The target is a rhodanese domain-containing protein from Halobacteriovorax, and the sequence used here may be just one domain of it.

Target sequence: MKTILIMISLVLLQSCFAPSKAQNKLQIVKSMGESTAKQFPTVKHLSIEDFEKLEASKYVLVDVRSAPERRVSMLPNAISKSEFEENPSKYQNKTIVTYCTIGYRSSKYAIKLQDKGLKVFSLKESILGWAVREKPLYIEGKETRKVHIYSDAWNFLPEGYTGVYK

Its site is built mostly from helices and loops, mixing aromatic and aliphatic side chains with several charges. The binder is an antibody Fv with a heavy chain (HC) and a light chain (LC).

Starting design: VH: EVQLQQSGADLVKPGASVKLSCTASGFTIKFRSIHWVKQRPEQGLEWIGRIIPFLGDTKYDPKFQGKATITTDTSSNTAYLQLSSLTSEDTAVYYCASGEFVDGPAIDYWGQGTSVTVSS VL: DIQMTQSPASLSASVGETVTITCRASGNGIYLVAWYQQKQGKSPQLLVYSNDYLADGVPSRFSGSGSGTQYSLKINSLQPEDFGSYYCQHHEDGLYTFGGGTKLEIK

Computed backbone of the complex, before any changes:
């Protein structure tokens, strides 16, 4: 007996309250983020909801993705990993929040920063979690709805957001 | 600790089939691209194809269409490569590999390789 | 399908020298090229991804560069442990392609 058959039957019973397409994509991105966080149990993972409760003056948001990815869009007020590393002492009184696409690279970087004694979180679900919640993204101070993707298999963006290769 | 553990060496006859396995530990394969790569003796790396398990999406280099079949069993966290109609040209080491996410820019987790020898 | 033409096929250099390996893509586009090192009898190891990003644990004497159709891996101040084969790689929409490789021998 497949668990899928049981889940399909339960969905039919819930047809009056079925989640939207946007809720299904959110659940997929949450599942991907959770799978990623489990790989890094020693990292402090910060939910997007808890990140939004932080005072802006008290954190630095570090995008650890490559330059081609960052050139498409970034979270608001994020700096690059290279900009952070040019003068880390500038941020010594701040909580460091790292992000990448879904949390892999940001977790690896968070481990390096934790090993140096820094207060750091990896943003759970990262830019995909941000985008799937329809939150604003920026490039050079201008709002955009474009997100870097590596293949058309990346179909997790909400309506109105566009995945681009470059 | 992330690890890809591959099945042991195989000696097979021409015309037969072989199925290689690759079991991941330290991560689930469900949300990754799992790749297979061929390397003949003293030759370079040849990408065979990849699967994205939760989508069931496969892609193959055209050279391996009809030769290779990539499958997974997510409950055992294992990927498979089946090679059919074996010839001496299929004698190689076969690597399984994965990146950090779906179709990412790099392949940074590699298994130890499985040697397949095709001889009459 | 995009082909990667890697040169040179083999290269000999002394410890302390700087070497450059190149990879040319067969078609137009913006590529995200990765570089791998493979030591004799071992699995490949990622060195560089997305053209110029060093993988974790890779010494800073390695660097990647390139744009358009031409990409390079540079190894400054060669060490004895840098002996081996090097491969470039790119992918487009889930189709991955390796270069032919460069065998680096230290004199």
């Amino acid at each position: 007996m497949k668990t899928i058959l049981i889940m399909i039957s339960l969905v039919l019973l819930q047809s009056c309250f079925a989640p939207s397409k946007a809720q299904n994509k959110l659940q997929i991105v949450k599942s991907m983020g959770e799978s990623t966080a489990k790989q890094f149990p020693t990292v402090k993972h910060l939910s997007i909801e808890d990140f939004e409760k932080l005072e802006a003056s008290k954190y630095v948001l570090v995008d650890v993705r490559s330059a081609p990815e960052r050139r498409v869009s970034m979270l608001p007020n994020a700096i690059s990993k290279s900009e952070f590393e040019e003068n880390p002492s500038k941020y010594q009184n701040k909580t460091i929040v790292t992000y990448c696409t879904i949390g892999y690279r940001s977790s690896k970087y968070a481990i390096k920063l934790q090993d140096k004694g820094l207060k750091v979180f990896s943003l759970k679900e990262s830019i995909l979690g941000w985008a799937v919640r329809e939150k604003p993204l920026y490039i050079e101070g201008k709002e955009t709805r474009k997100v870097h993707i590596y293949s058309d298999a990346w179909n997790f963006l909400p309506e109105g957001y566009t995945g681009v290769y470059k | 600790e992330v690890q890809l553990q591959q099945s042991g060496a195989d000696l097979v006859k021409p015309g037969a089939s072989v199925k290689l396995s690759c079991t991941a530990s330290g991560f689930t394969i469900k949300f990754r691209s799992i790749h297979w790569v061929k390397q003949r003796p003293e030759q370079g790396l040849e990408w065979i194809g990849r699967i994205i398990p939760f989508l069931g999406d496969t892609k193959y280099d055209p050279k391996f269409q009809g030769k290779a079949t990539i499958t997974t069993d997510t409950s055992s966290n294992t990927a498979y490569l089946q090679l059919s109609s074996l010839t001496s040209e299929d004698t190689a080491v076969y690597y399984c590999a994965s990146g950090e996410f779906v179709d990412g820019p790099a392949i940074d987790y590699w298994g130890q390789g499985t040697s397949v020898t095709v001889s009459s | 399908d995009i082909q990667m033409t890697q040169s040179p096929a083999s290269l000999s250099a002394s410890v302390g020298e700087t070497v450059t390996i190149t990879c040319r893509a067969s078609g137009n586009g913006i590529y995200l090229v990765a570089w791998y090192q493979q030591k004799q009898g071992k699995s490949p190891q990622l060195l560089v991804y997305s053209n110029d990003y060093l993988a974790d644990g890779v010494p800073s004497r390695f660097s990647g560069s390139g744009s358009g159709t031409q990409y390079s891996l540079k190894i400054n101040s060669l060490q004895p442990e840098d002996f081996g084969s090097y491969y470039c790689q790119h992918h487009e929409d889930g189709l991955y392609t390796f270069g032919g490789g460069t065998k680096l021998e230290i004199k």

Numbering is sequential along each chain, and residues without an HC or LC label belong to the target. Every structure and every change in binding described here is computed, and none has been measured.

The first mutant is HC F101L, in CDR-H3, where the phenylalanine rests against I102, Y104, Y150 and W154. As modeled, it appears to enhance binding, and it becomes the running best. The pose shifts: the leucine lies against M32 and W154, and HC I52 and HC L55 also reach W154. The smaller side chain may let the antibody settle around this tryptophan.

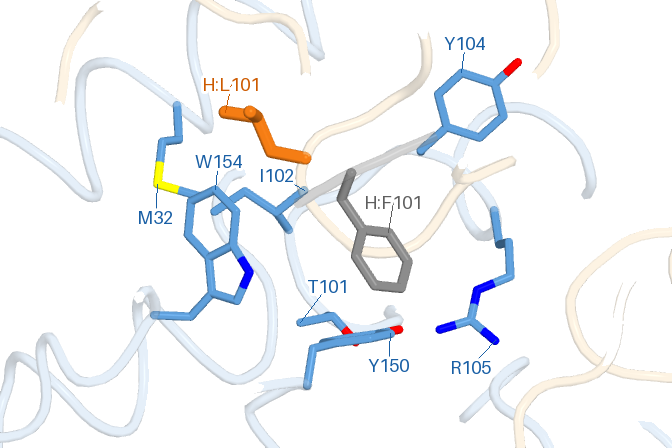
HC F101L near M32, Y104 and W154, with the old side chain gray, the new one orange and the target's residues blue. In every panel, a dashed line is a polar contact in that particular model; the description keeps to bonds found in a majority of the models.

LC D56S replaces a CDR-L2 aspartate that forms a salt bridge with K108. Our model estimates that this diminishes binding, so the aspartate stays. Serine only grazes K108, and the lost charge pair is the likely cost.

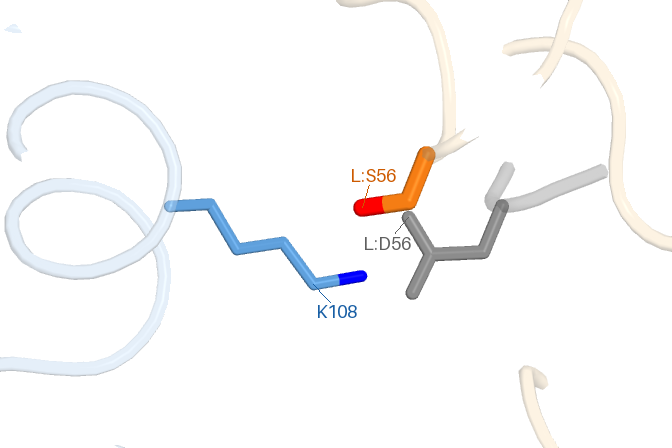
LC D56S beside K108.

The next mutant combines HC F31L, LC Y53H and LC G94H. HC F31 (CDR-H1) brushes S35, and LC G94 (CDR-L3) brushes Y150 and S151. LC Y53 (CDR-L2) hydrogen-bonds to K81 and the V64 backbone while lying against R105. The computed result is much weaker binding, and none is kept. The pose shifts, and LC H53 retains only the V64 bond. Histidine may be too short there, though the other replacements could share the blame.

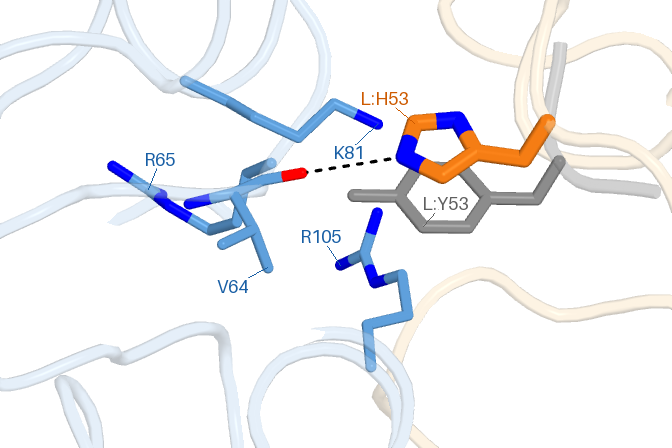
LC Y53H among V64, K81 and R105.

HC F31V, HC L55M and HC P105D alter, respectively, the light touch on S35, a CDR-H2 contact with W154 and F156, and a CDR-H3 contact with Y104. Predicted affinity falls sharply, and all are dropped. The valine reaches Q39 and the methionine keeps the leucine's partners, but the aspartate finds no steady contact. HC D103 also loses its hold on C100 and T101, suggesting that removing the proline unsettles CDR-H3.

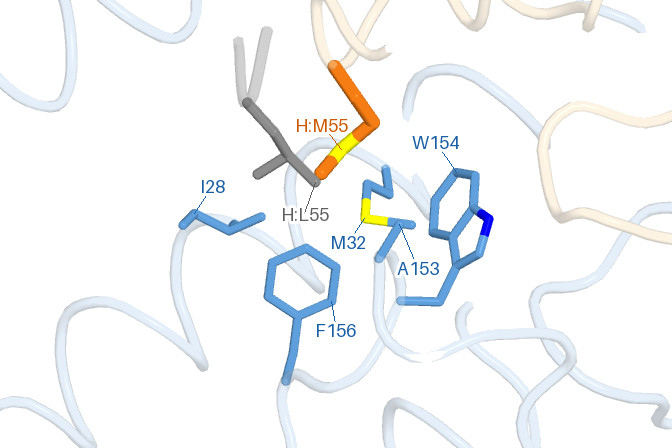
HC L55M next to W154 and F156.

Next come HC S33T, LC L32I and LC Y53W. The CDR-H1 serine has no steady partner, the CDR-L1 leucine touches E69 and Y150, and the tyrosine meets V64, K81 and R105. The model indicates enhanced binding, making this the running best. Threonine grazes W154, isoleucine adds H148, and tryptophan trades hydrogen bonds for packing against the tyrosine's partners. Broader packing plausibly helps, but no single replacement can be credited.

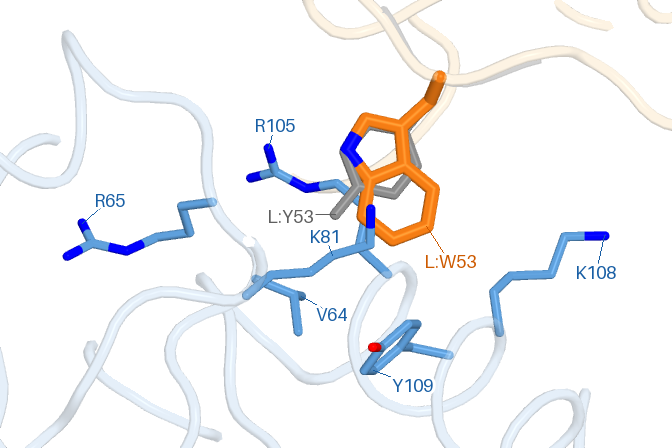
LC Y53W among V64, K81 and R105.

HC V102L lengthens a CDR-H3 valine nestled among T101, I102, Y150 and W154. Our model estimates weaker binding, so the valine remains. Leucine gains M32 and keeps W154 but loses the rest, while HC D103 comes away from I102. In these surroundings, the extra length seems to displace the loop.

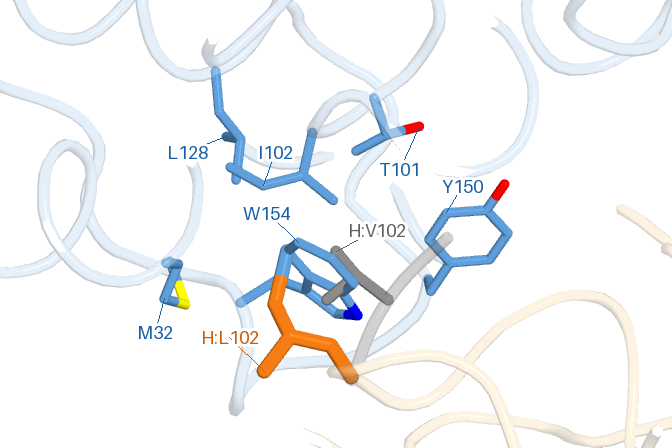
HC V102L among M32, I102, Y150 and W154.

Another mutant carries HC F31Y, HC D103S and LC G94Y. The phenylalanine now touches S31 and S35, and the glycine skims Y150 and S151. The aspartate hydrogen-bonds to the backbone of T101, I102, G103 and Y104 and pairs with R105. Computed binding is far weaker, and the set is discarded. LC Y94 rests on Y150 and S151, but HC Y31 only grazes S31, and the serine merely touches Y104. A loop offering backbone NH groups suits a carboxylate, which neutral serine probably cannot imitate.

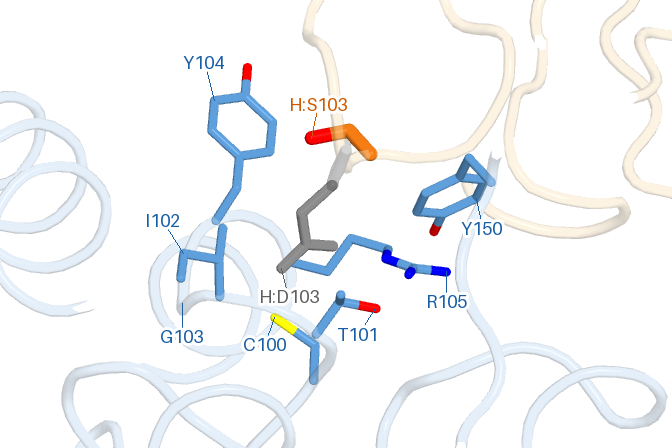
HC D103S at the target loop from C100 to R105.

HC R32K replaces a CDR-H1 arginine with no steady contact in the running best. Predicted affinity is about the same, and the replacement is not adopted. Lysine hydrogen-bonds to Q39, but LC E92 loses contact with K166, so the effects may cancel.

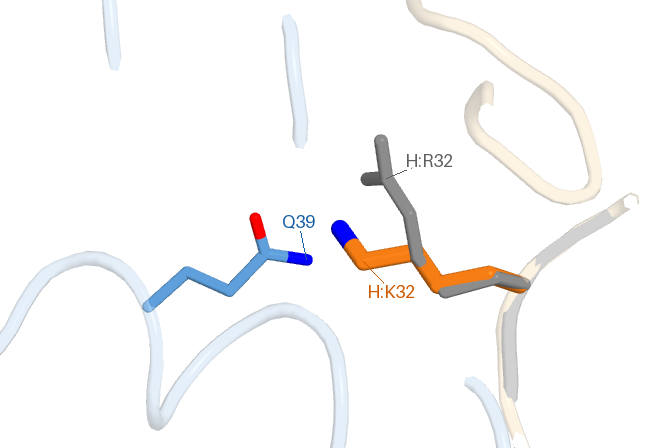
HC R32K near Q39.

In HC I52L, HC D57E and HC G104T, the old CDR-H2 isoleucine rests on W154, the aspartate grazes A153, and the CDR-H3 glycine grazes Y104. This combination appears to impair modeled binding and is set aside. The CDR-H2 contacts persist and threonine reaches Y150, but HC D103 leaves C100 and bonds to S151 and W154. Losing the flexible glycine may misdirect its neighbor.

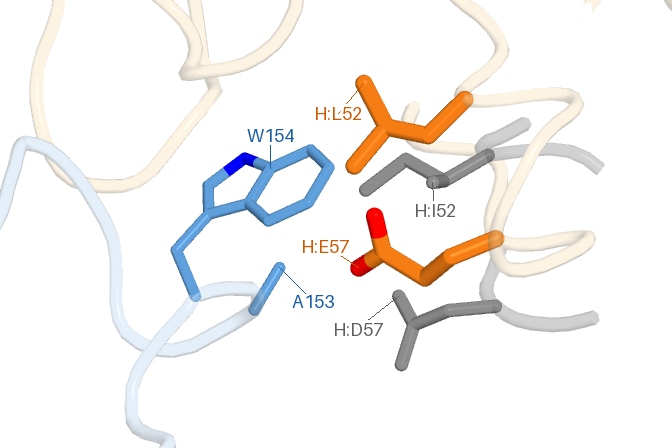
HC I52L and HC D57E beside A153 and W154.

HC D57E is also tried with LC I32V and LC S50D. The aspartate skims A153, the isoleucine touches E69, H148 and Y150, and the CDR-L2 serine lies against R105. Our model estimates greatly diminished binding, leaving the running best unchanged. Valine swaps E69 and H148 for P68. LC D50 forms a salt bridge with R105 but sits near E69, so repulsion and reduced packing may outweigh the new pair.

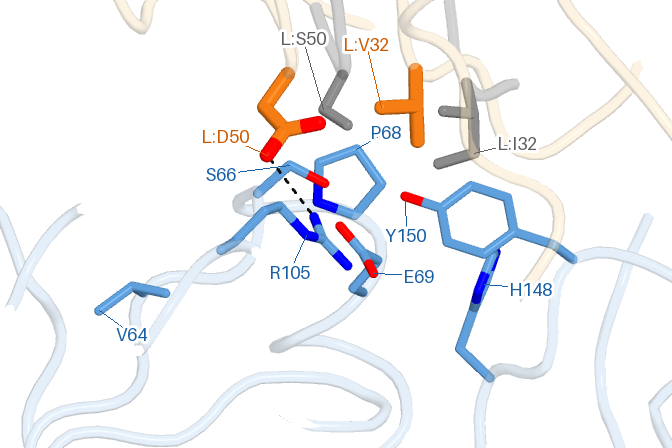
LC I32V and LC S50D near E69, R105, H148 and Y150.

HC D103Q, HC G104Y and LC G94L replace the loop-bound aspartate, the glycine near Y104 and the glycine near Y150 and S151. Computed binding is much weaker, and none is retained. Glutamine and tyrosine both lie against Y104, and leucine against S151, but the aspartate's backbone bonds and salt bridge are gone. Added bulk apparently cannot make up for them.

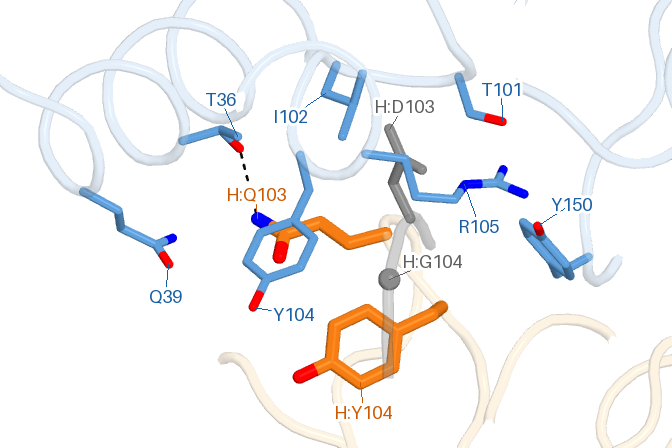
HC D103Q and HC G104Y near T101, Y104 and R105.

LC D93N neutralizes a CDR-L3 aspartate that touches Y165 and forms a salt bridge with K166. Predicted affinity is essentially preserved, and the running best stands. The asparagine bonds backbone to backbone with Y165, and HC K59 pairs with D152. The K166 bridge thus seems replaceable.

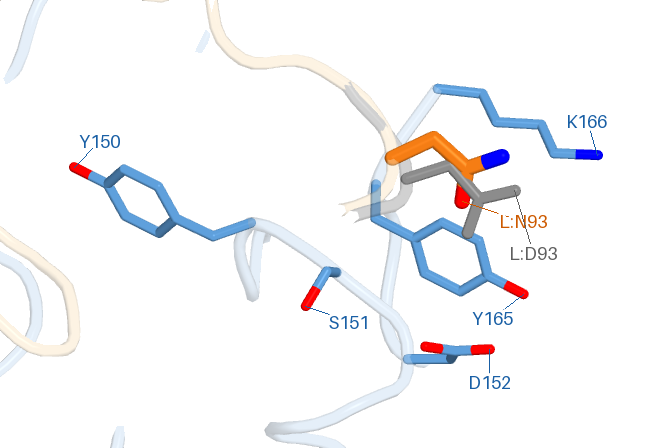
LC D93N beside Y165 and K166.

HC I52V, HC D103E and HC P105F change the residues on W154, in the C100 loop and against Y104, respectively. The model suggests impaired binding, so these are dropped. Valine keeps W154, while phenylalanine has no steady partner. Glutamate still pairs with R105 but lacks the backbone bonds, suggesting that side-chain length matters as well as charge.

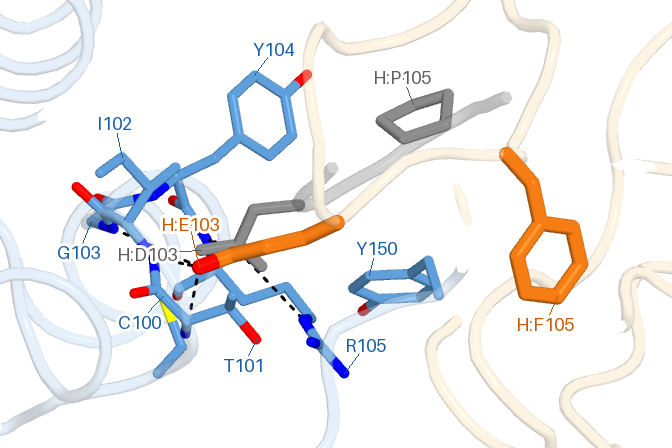
HC D103E and HC P105F near T101, Y104 and R105.

HC R32K and HC V102L return together with LC E92Y. The arginine has no steady partner, the valine touches T101, I102, Y150 and W154, and the CDR-L3 glutamate touches K166. Our model estimates a boost in binding, and this becomes the running best. Lysine bonds to Q39, tyrosine lies against K166, and leucine now adds M32 while keeping all the valine's partners. Neither HC replacement helps alone, so the gain may come from the tyrosine or from the combination.

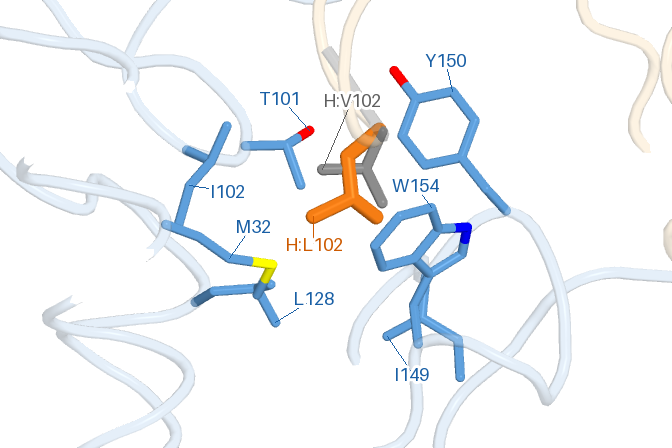
HC V102L among M32, T101, I102, Y150 and W154.

HC L101F restores phenylalanine where leucine touches M32 and W154. Computed binding is weaker, so leucine stays. The ring has the same partners, but HC F31 loses S31 and HC P105 moves from Y104 to Y150. As in the first mutant, the smaller residue seems to seat the antibody better.

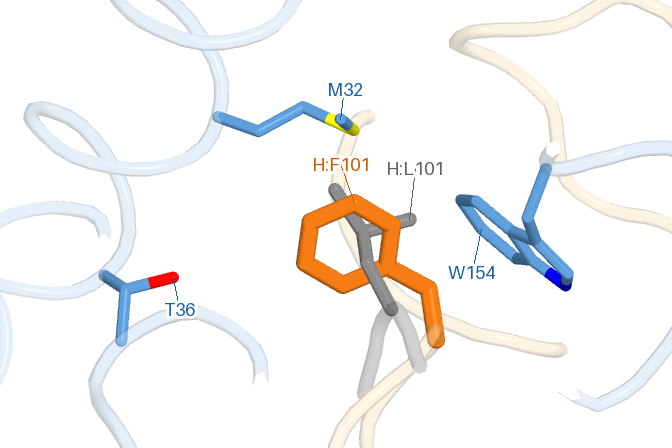
HC L101F beside M32 and W154.

HC F31W, HC I52L and LC Y49D replace residues resting, respectively, on S31 and S35, on W154, and, from the framework, on Y104. Predicted affinity drops steeply, and none is carried forward. Tryptophan adds M32 and leucine keeps W154, but aspartate has no steady contact, and HC L102 loses M32. Uncovering Y104 and competing for M32 are both plausible costs.

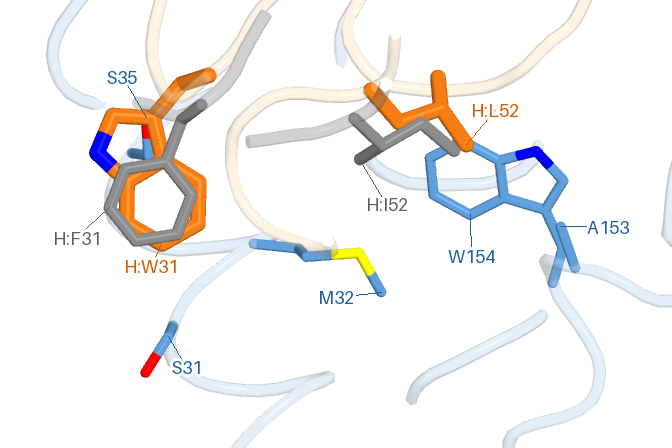
HC F31W and HC I52L near S31, M32, S35 and W154.

HC D103S, HC P105R and LC Y92I alter the aspartate in the C100 loop, the proline on Y104 and the tyrosine on K166. Modeled binding appears impaired, and the running best holds. Isoleucine keeps K166, while arginine bonds to Y104 but approaches the like-charged K108. Serine bonds to R105 through its own backbone yet lacks the aspartate's network, probably part of the loss.

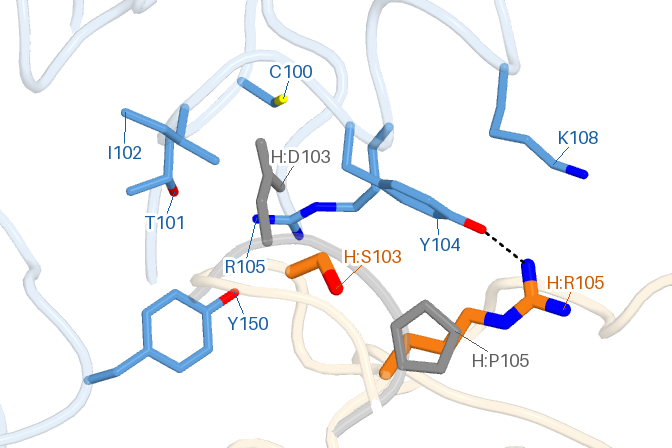
HC D103S and HC P105R near Y104, R105 and K108.

The best design overall carries HC R32K, HC S33T, HC F101L, HC V102L, LC L32I, LC Y53W and LC E92Y. It is predicted to bind far better than the start, and its modeled interface is confident.

Final design: VH: EVQLQQSGADLVKPGASVKLSCTASGFTIKFKTIHWVKQRPEQGLEWIGRIIPFLGDTKYDPKFQGKATITTDTSSNTAYLQLSSLTSEDTAVYYCASGELLDGPAIDYWGQGTSVTVSS VL: DIQMTQSPASLSASVGETVTITCRASGNGIYIVAWYQQKQGKSPQLLVYSNDWLADGVPSRFSGSGSGTQYSLKINSLQPEDFGSYYCQHHYDGLYTFGGGTKLEIK

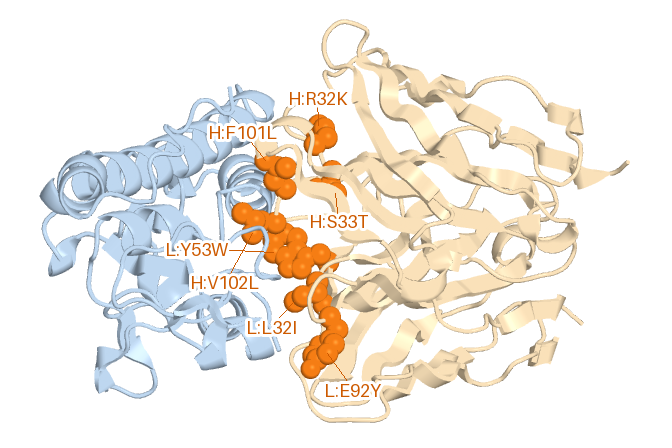
The final complex, with the target pale blue, the binder pale orange and side chains that differ from the start as orange spheres.

For this target, the predictions favor a short carboxylate at HC 103, bonded to the backbone from T101 to Y104 and followed by HC G104 and HC P105. Every mutant altering these positions fares worse, although none isolates them. The hydrophobic patch around M32 and W154 prefers leucine to phenylalanine at HC 101, supported by aliphatic residues at HC 52, HC 55 and HC 102. Leucine at HC 102 is favored only in combination.

Around this center, the predictions favor an acid at LC 56 facing K108, aromatics at LC 49 on Y104 and LC 53 on R105, and isoleucine at LC 32 against H148 and Y150. The charge at LC 93 appears optional. Replacing HC F31, adding bulk at LC 94, and placing like charges near E69 or K108 are best avoided, though that evidence comes only from combined replacements.